Designing a minibinder against an Rrf2 family regulator

An arginine on a helix near the target's C-terminus marks this site, with a hydrophobic patch beside it and further charged residues around the rim. The target is an Rrf2 family transcriptional regulator from Paucilactobacillus, and the binder is a 70-residue helical minibinder. All structures and binding effects described here are computed estimates that have not been tested by experiment.

Target sequence: MQLTKATEQAACILTLLATQEHDIPLSSELIHQRLGGSQSYLQKIMRRLVVAELIKSVSGNNGGFTLAKPANEITVYSIVEAVEGEVHSYPNFGFIDRVFAEAQPLASQASQTVNSIFDKADAAWINVLKQHNLAEILVDLLQVTKVPTINWNDSIMAPKNFITQIRENLAEIKLQ

Starting binder sequence: SEREQDREDADFFREFFRKVSKDPEERREMDRLYNEAREALEKGDEKRFLKLLSQALAMALPALKAYKAQ

Residues numbered 140 and above belong to the target, and the rest to the binder. The arginine, Arg167, meets Asp9, Phe12 and Phe13 of binder helix 1, while helix 3 lays leucines against Ile163, Ile166 and Leu142. Each variant is made from, and compared with, the baseline, meaning the best design so far. Its swaps are kept only if it comes out ahead.

With p.Asp6Trp and p.Tyr67Trp, the modelled interaction gets weaker. The tryptophans rest against Lys160 and Leu175, but Asp6's salt bridge to Lys160 and Tyr67's hydrogen bond to the Gln176 backbone are gone. Bulk seems a poor substitute for these polar links.

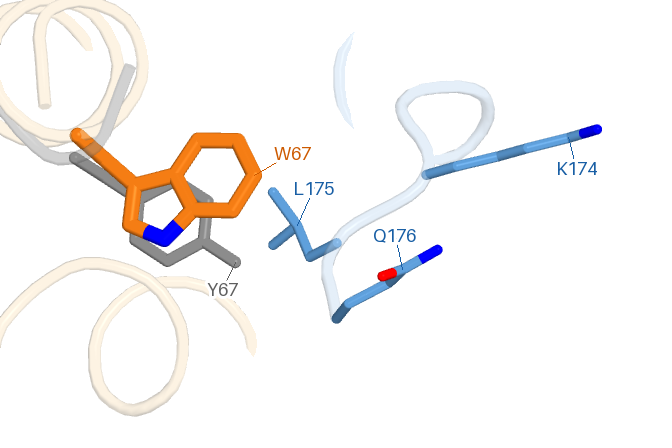
The p.Tyr67Trp swap, with the old side chain gray, the new one orange, and target Lys174, Leu175 and Gln176 blue. Only one of the repeated predictions is pictured each time, with dashes for its possible hydrogen bonds; the text goes by what most predictions agree on, which may be fewer bonds.

Combining p.Phe12Tyr, p.Leu57Ile and p.Leu64Tyr is expected to reduce affinity. The model cannot place this variant reliably, so its contacts are unknown. A hydroxyl may be unwelcome where Phe12 meets the nonpolar Leu170 and Ala171.

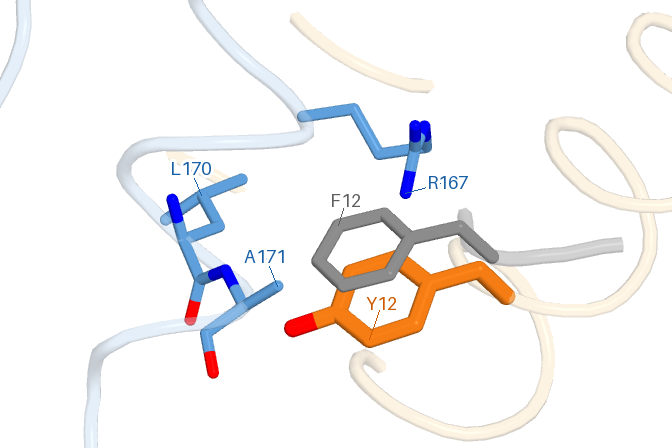
The p.Phe12Tyr swap beside target Arg167, Leu170 and Ala171.

The variant with p.Asp9Asn, p.Phe13Tyr and p.Leu61Asn comes out far behind in the prediction. No dependable binding arrangement emerges. The swaps remove a charge facing Arg167 and add polarity where Phe13 meets Ile163 and Leu61 meets Leu142, plausibly spoiling hydrophobic packing.

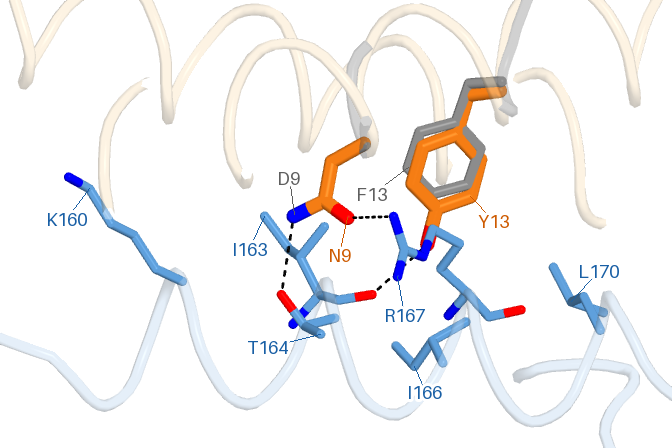
The p.Phe13Tyr and p.Asp9Asn swaps near target Ile163, Thr164, Ile166 and Arg167.

A binder carrying p.Glu8Ala, p.Asp9Gln and p.Phe16Glu is much less likely to bind, by the model. Its placement is uncertain. Possible costs are losing Asp9's salt bridge and bringing an acid toward Leu170 and Leu175, Phe16's hydrophobic partners.

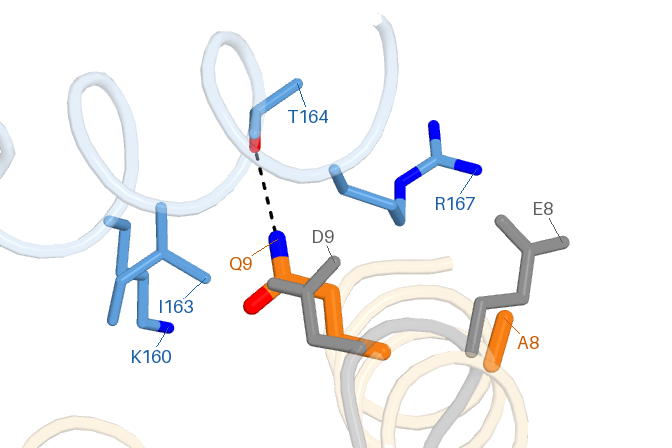
The p.Asp9Gln and p.Glu8Ala swaps with target Thr164 and Arg167.

Pairing p.Glu8Ile with p.Phe16Trp weakens the modelled interaction. Glu8 only grazes Arg167, and Ile8 finds no lasting partner. Trp16 still lies against Leu170 and Leu175, but Phe13 loses Ile163, suggesting that the larger ring may disturb nearby packing.

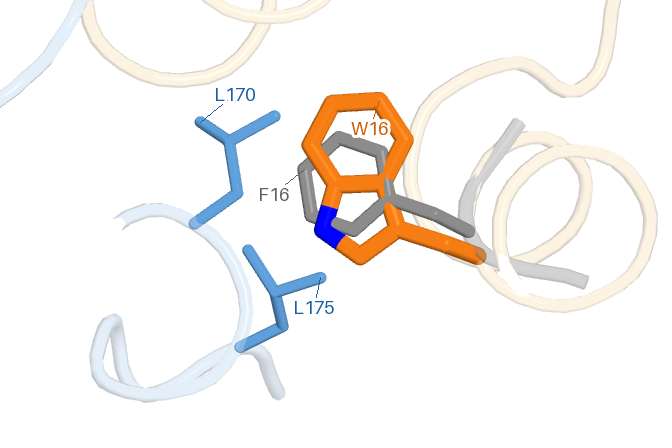
The p.Phe16Trp swap next to target Leu170 and Leu175.

The swaps p.Leu50Met and p.Lys65Gly come out behind in the prediction. Met50 keeps Lys160 and adds Pro159, whereas Gly65 gives up the salt bridge to Asp140 and scarcely reaches Gln143. That loss, along with glycine's tendency to loosen helices, is a plausible cause.

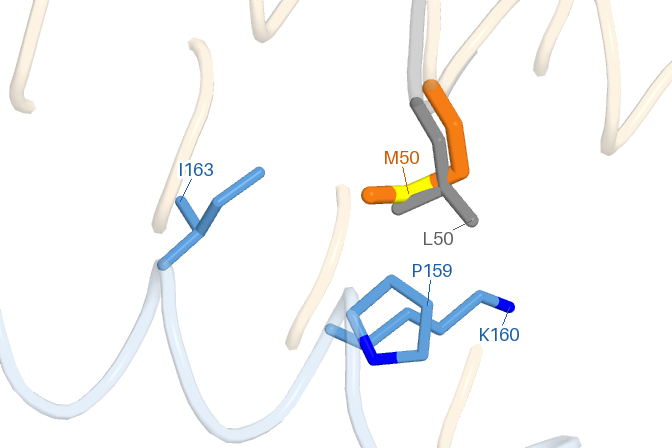
The p.Leu50Met swap beside target Pro159, Lys160 and Ile163.

Together, p.Asp9Val, p.Leu61Arg and p.Lys65Ser are expected to reduce affinity sharply. The model settles on no clear complex. The side chains that form salt bridges to Arg167 and Asp140 are removed, and arginine probably fits badly in Leu61's place against Leu142 and Leu170.

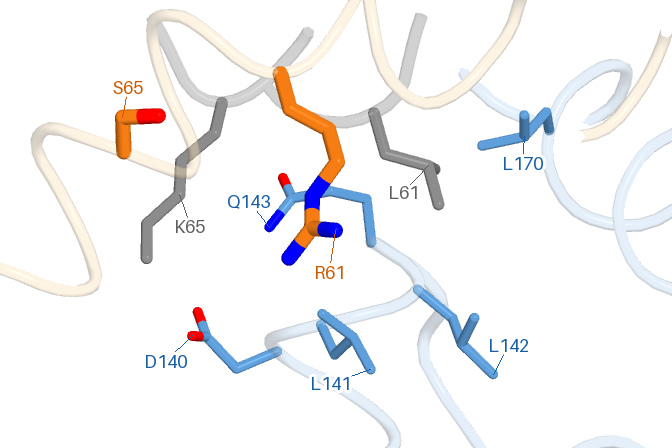
The p.Leu61Arg and p.Lys65Ser swaps, overlaid on the earlier design's pose, with target Asp140, Leu142, Gln143 and Leu170.

With p.Asp6Arg and p.Lys68Glu, the modelled interaction gets much weaker. Both swaps reverse a charge, and the resulting geometry is unreliable. Arg6 may repel Lys160, which Asp6 attracts, and Glu68 may not preserve the hydrogen bond to Gln143.

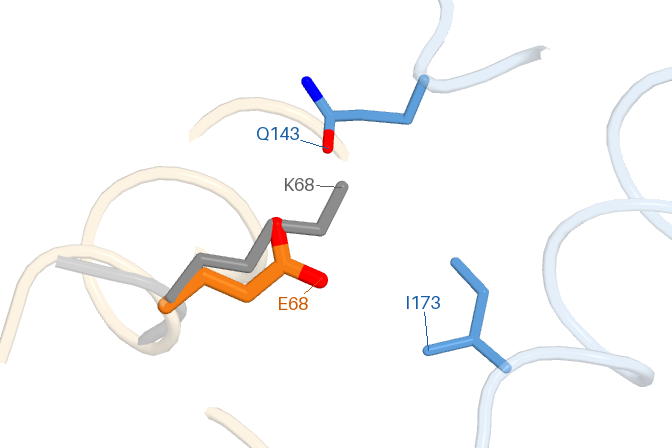
The p.Lys68Glu swap with target Gln143 and Ile173.

The variant with p.Glu8Arg and p.Phe16Leu comes out far ahead in the prediction and becomes the baseline. Local contacts do not explain this: Arg8 sits near the like-charged Arg167, and Leu16 only brushes Leu170 and Leu175. Elsewhere, Asp6 gains packing against Lys160, Asp9 against Arg167 and Leu50 against Pro159, while Val20 leaves Leu175 and Leu61 leaves Gln143 and Leu170. The smaller residue at 16 may let the binder settle differently, but neither swap can be credited alone.

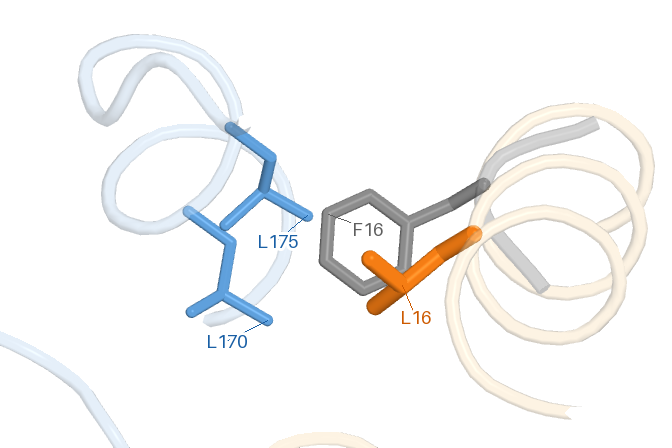
The p.Phe16Leu swap next to target Leu170 and Leu175.

Adding p.Glu2Gln, p.Arg8Lys and p.Glu46Asp is expected to enhance affinity, and all three join Leu16 in the baseline. Position 2 lies against Met157 before and after, and position 46 has no steady contact. Lys8 packs along Arg167, perhaps tolerating the like charge better than arginine does. Phe13 also gains Ile166, while Asp9 loses its packing against Arg167 but keeps the salt bridge.

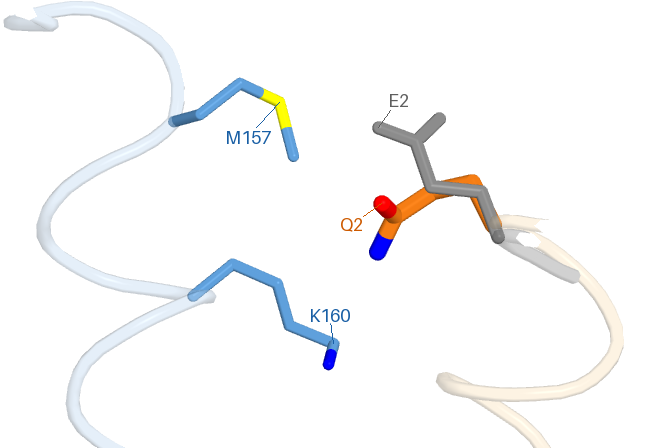
The p.Glu2Gln swap near target Met157 and Lys160.

Introducing p.Leu53Ile, p.Leu57Ile and p.Lys65Ser leaves predicted affinity about the same, so the baseline stays. Ile53 holds Ile163, Ile57 shifts from Ile166 to Ile163, and Ser65 keeps Gln143 without the Asp140 salt bridge. New contacts of Gln2 with Lys160 and Phe13 with Leu170 may compensate.

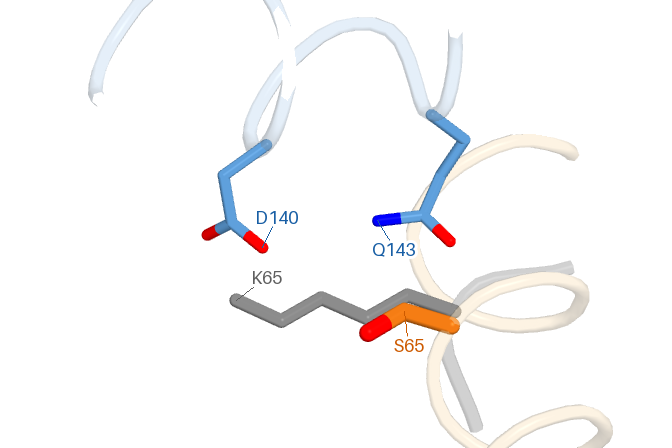
The p.Lys65Ser swap beside target Asp140 and Gln143.

By the model, p.Gln2Arg, p.Asp6Thr and p.Tyr67Arg make binding much less likely. There is no trustworthy structure to inspect. Adding positive charge near Lys160 while removing its acidic partner could be costly, as could taking Tyr67's ring away from Leu175.

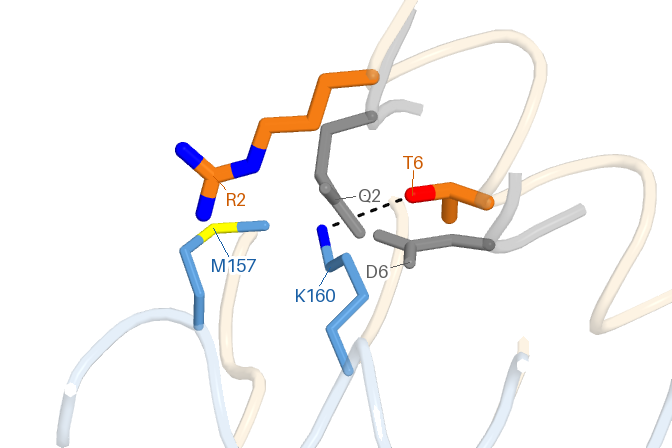
The p.Gln2Arg and p.Asp6Thr swaps with target Met157 and Lys160.

Restoring the starting glutamates through p.Gln2Glu, p.Lys8Glu and p.Asp46Glu weakens the modelled interaction. Position 2 moves from Met157 to Lys160, position 46 still lacks a partner, and Glu8 gains a salt bridge to Arg167. However, Gln5 loses its hydrogen bond to that arginine and Phe13 loses Ile166, which may outweigh the new charge pair.

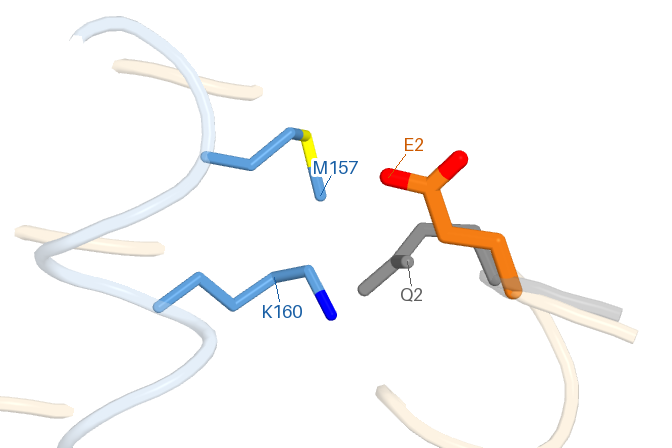
The p.Gln2Glu swap near target Met157 and Lys160.

The pair p.Phe12Trp and p.Lys68Ser falls far behind in the prediction. Trp12 keeps Phe12's partners, but the short Ser68 loses lysine's hydrogen bonds to the Gln143 side chain and backbone. Gln5's bond to Arg167 also disappears, as does the packing of Phe13 against Ile166 and Leu64 against Leu175. Either swap could be responsible.

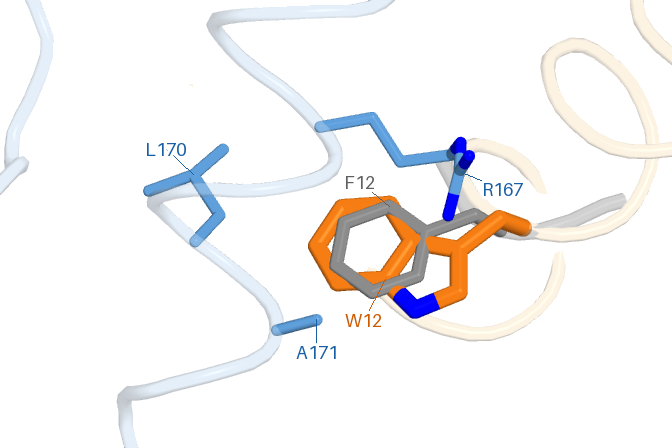
The p.Phe12Trp swap beside target Arg167, Leu170 and Ala171.

Making p.Asp9Glu and p.Lys65Thr is expected to reduce affinity greatly. Glu9 retains the links to Thr164 and Arg167, and Thr65 hydrogen-bonds to Gln143 but loses Asp140. Since an earlier variant tolerates losing that salt bridge, suspicion falls partly on the longer acid. It may displace helix 1, where Gln2 loses Met157, Gln5 its bond to Arg167 and Asp6 its packing against Lys160.

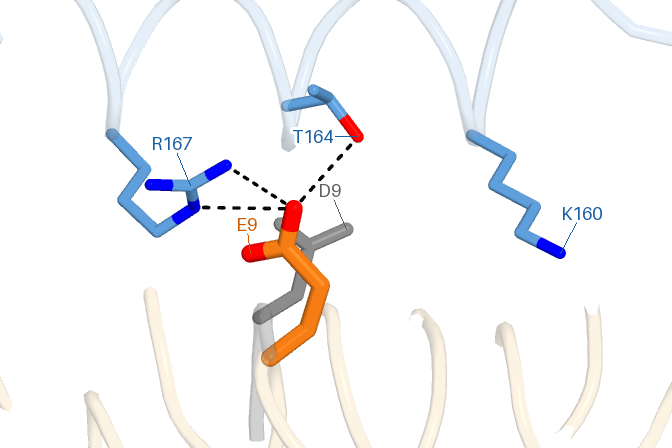
The p.Asp9Glu swap with target Lys160, Thr164 and Arg167.

With p.Asp9Asn and p.Leu61Ile, the modelled interaction is essentially unchanged, and neither swap is kept. Asn9 trades the salt bridge for a hydrogen bond to Arg167, still bonds to Thr164 and touches Ile163. Ile61 keeps Leu142 and adds Gln143. Charge at position 9 thus appears dispensable in this setting.

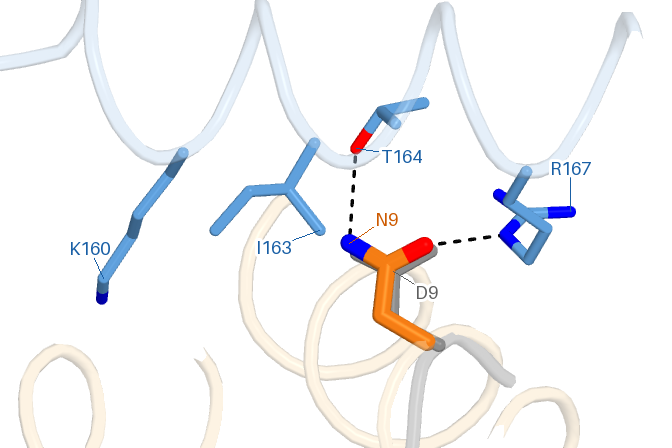
The p.Asp9Asn swap with target Ile163, Thr164 and Arg167.

The variant with p.Arg14Tyr and p.Leu50Met comes out about level in the prediction, leaving the baseline in place. Position 14 has no consistent target contact either way, and Met50 covers Pro159 and Lys160 as leucine does. This hints that glycine was the liability in the earlier Met50 variant.

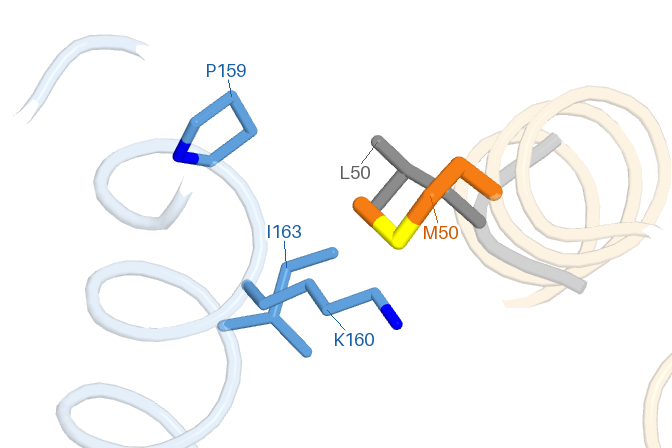
The p.Leu50Met swap near target Pro159, Lys160 and Ile163.

The best design overall carries p.Glu2Gln, p.Glu8Lys, p.Phe16Leu and p.Glu46Asp relative to the start. It comes out far ahead of the starting binder in the prediction, and its interface is modelled with confidence.

Final binder sequence: SQREQDRKDADFFRELFRKVSKDPEERREMDRLYNEAREALEKGDDKRFLKLLSQALAMALPALKAYKAQ

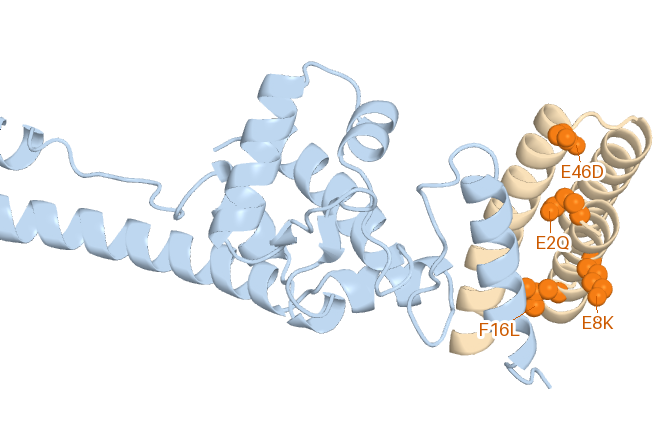
The final complex, with the target pale blue, the binder pale orange and side chains that differ from the start as orange spheres.

On helix 1, the predictions favor surrounding Arg167 with Gln5, Lys8, phenylalanines at 12 and 13, and a short hydrogen-bonding residue at 9, either aspartate or asparagine. They also favor an acid at 6 for Lys160, glutamine at 2 against Met157, and leucine over an aromatic ring at 16. On helix 3, they favor aliphatic side chains at 50, 53, 57 and 61 for Pro159, Ile163, Ile166 and Leu142, with some room for similar replacements. Leu64, Tyr67 and Lys68 hold the loop residues Gln143, Leu175 and Gln176, while Lys65's salt bridge appears less essential.

Because the swaps come in groups, these preferences remain inferences. The predictions argue against polar residues at 61, positive charge facing Lys160, bulkier rings at 12 or 16, a longer side chain at 9, and giving up the hydrogen bonds at 67 and 68.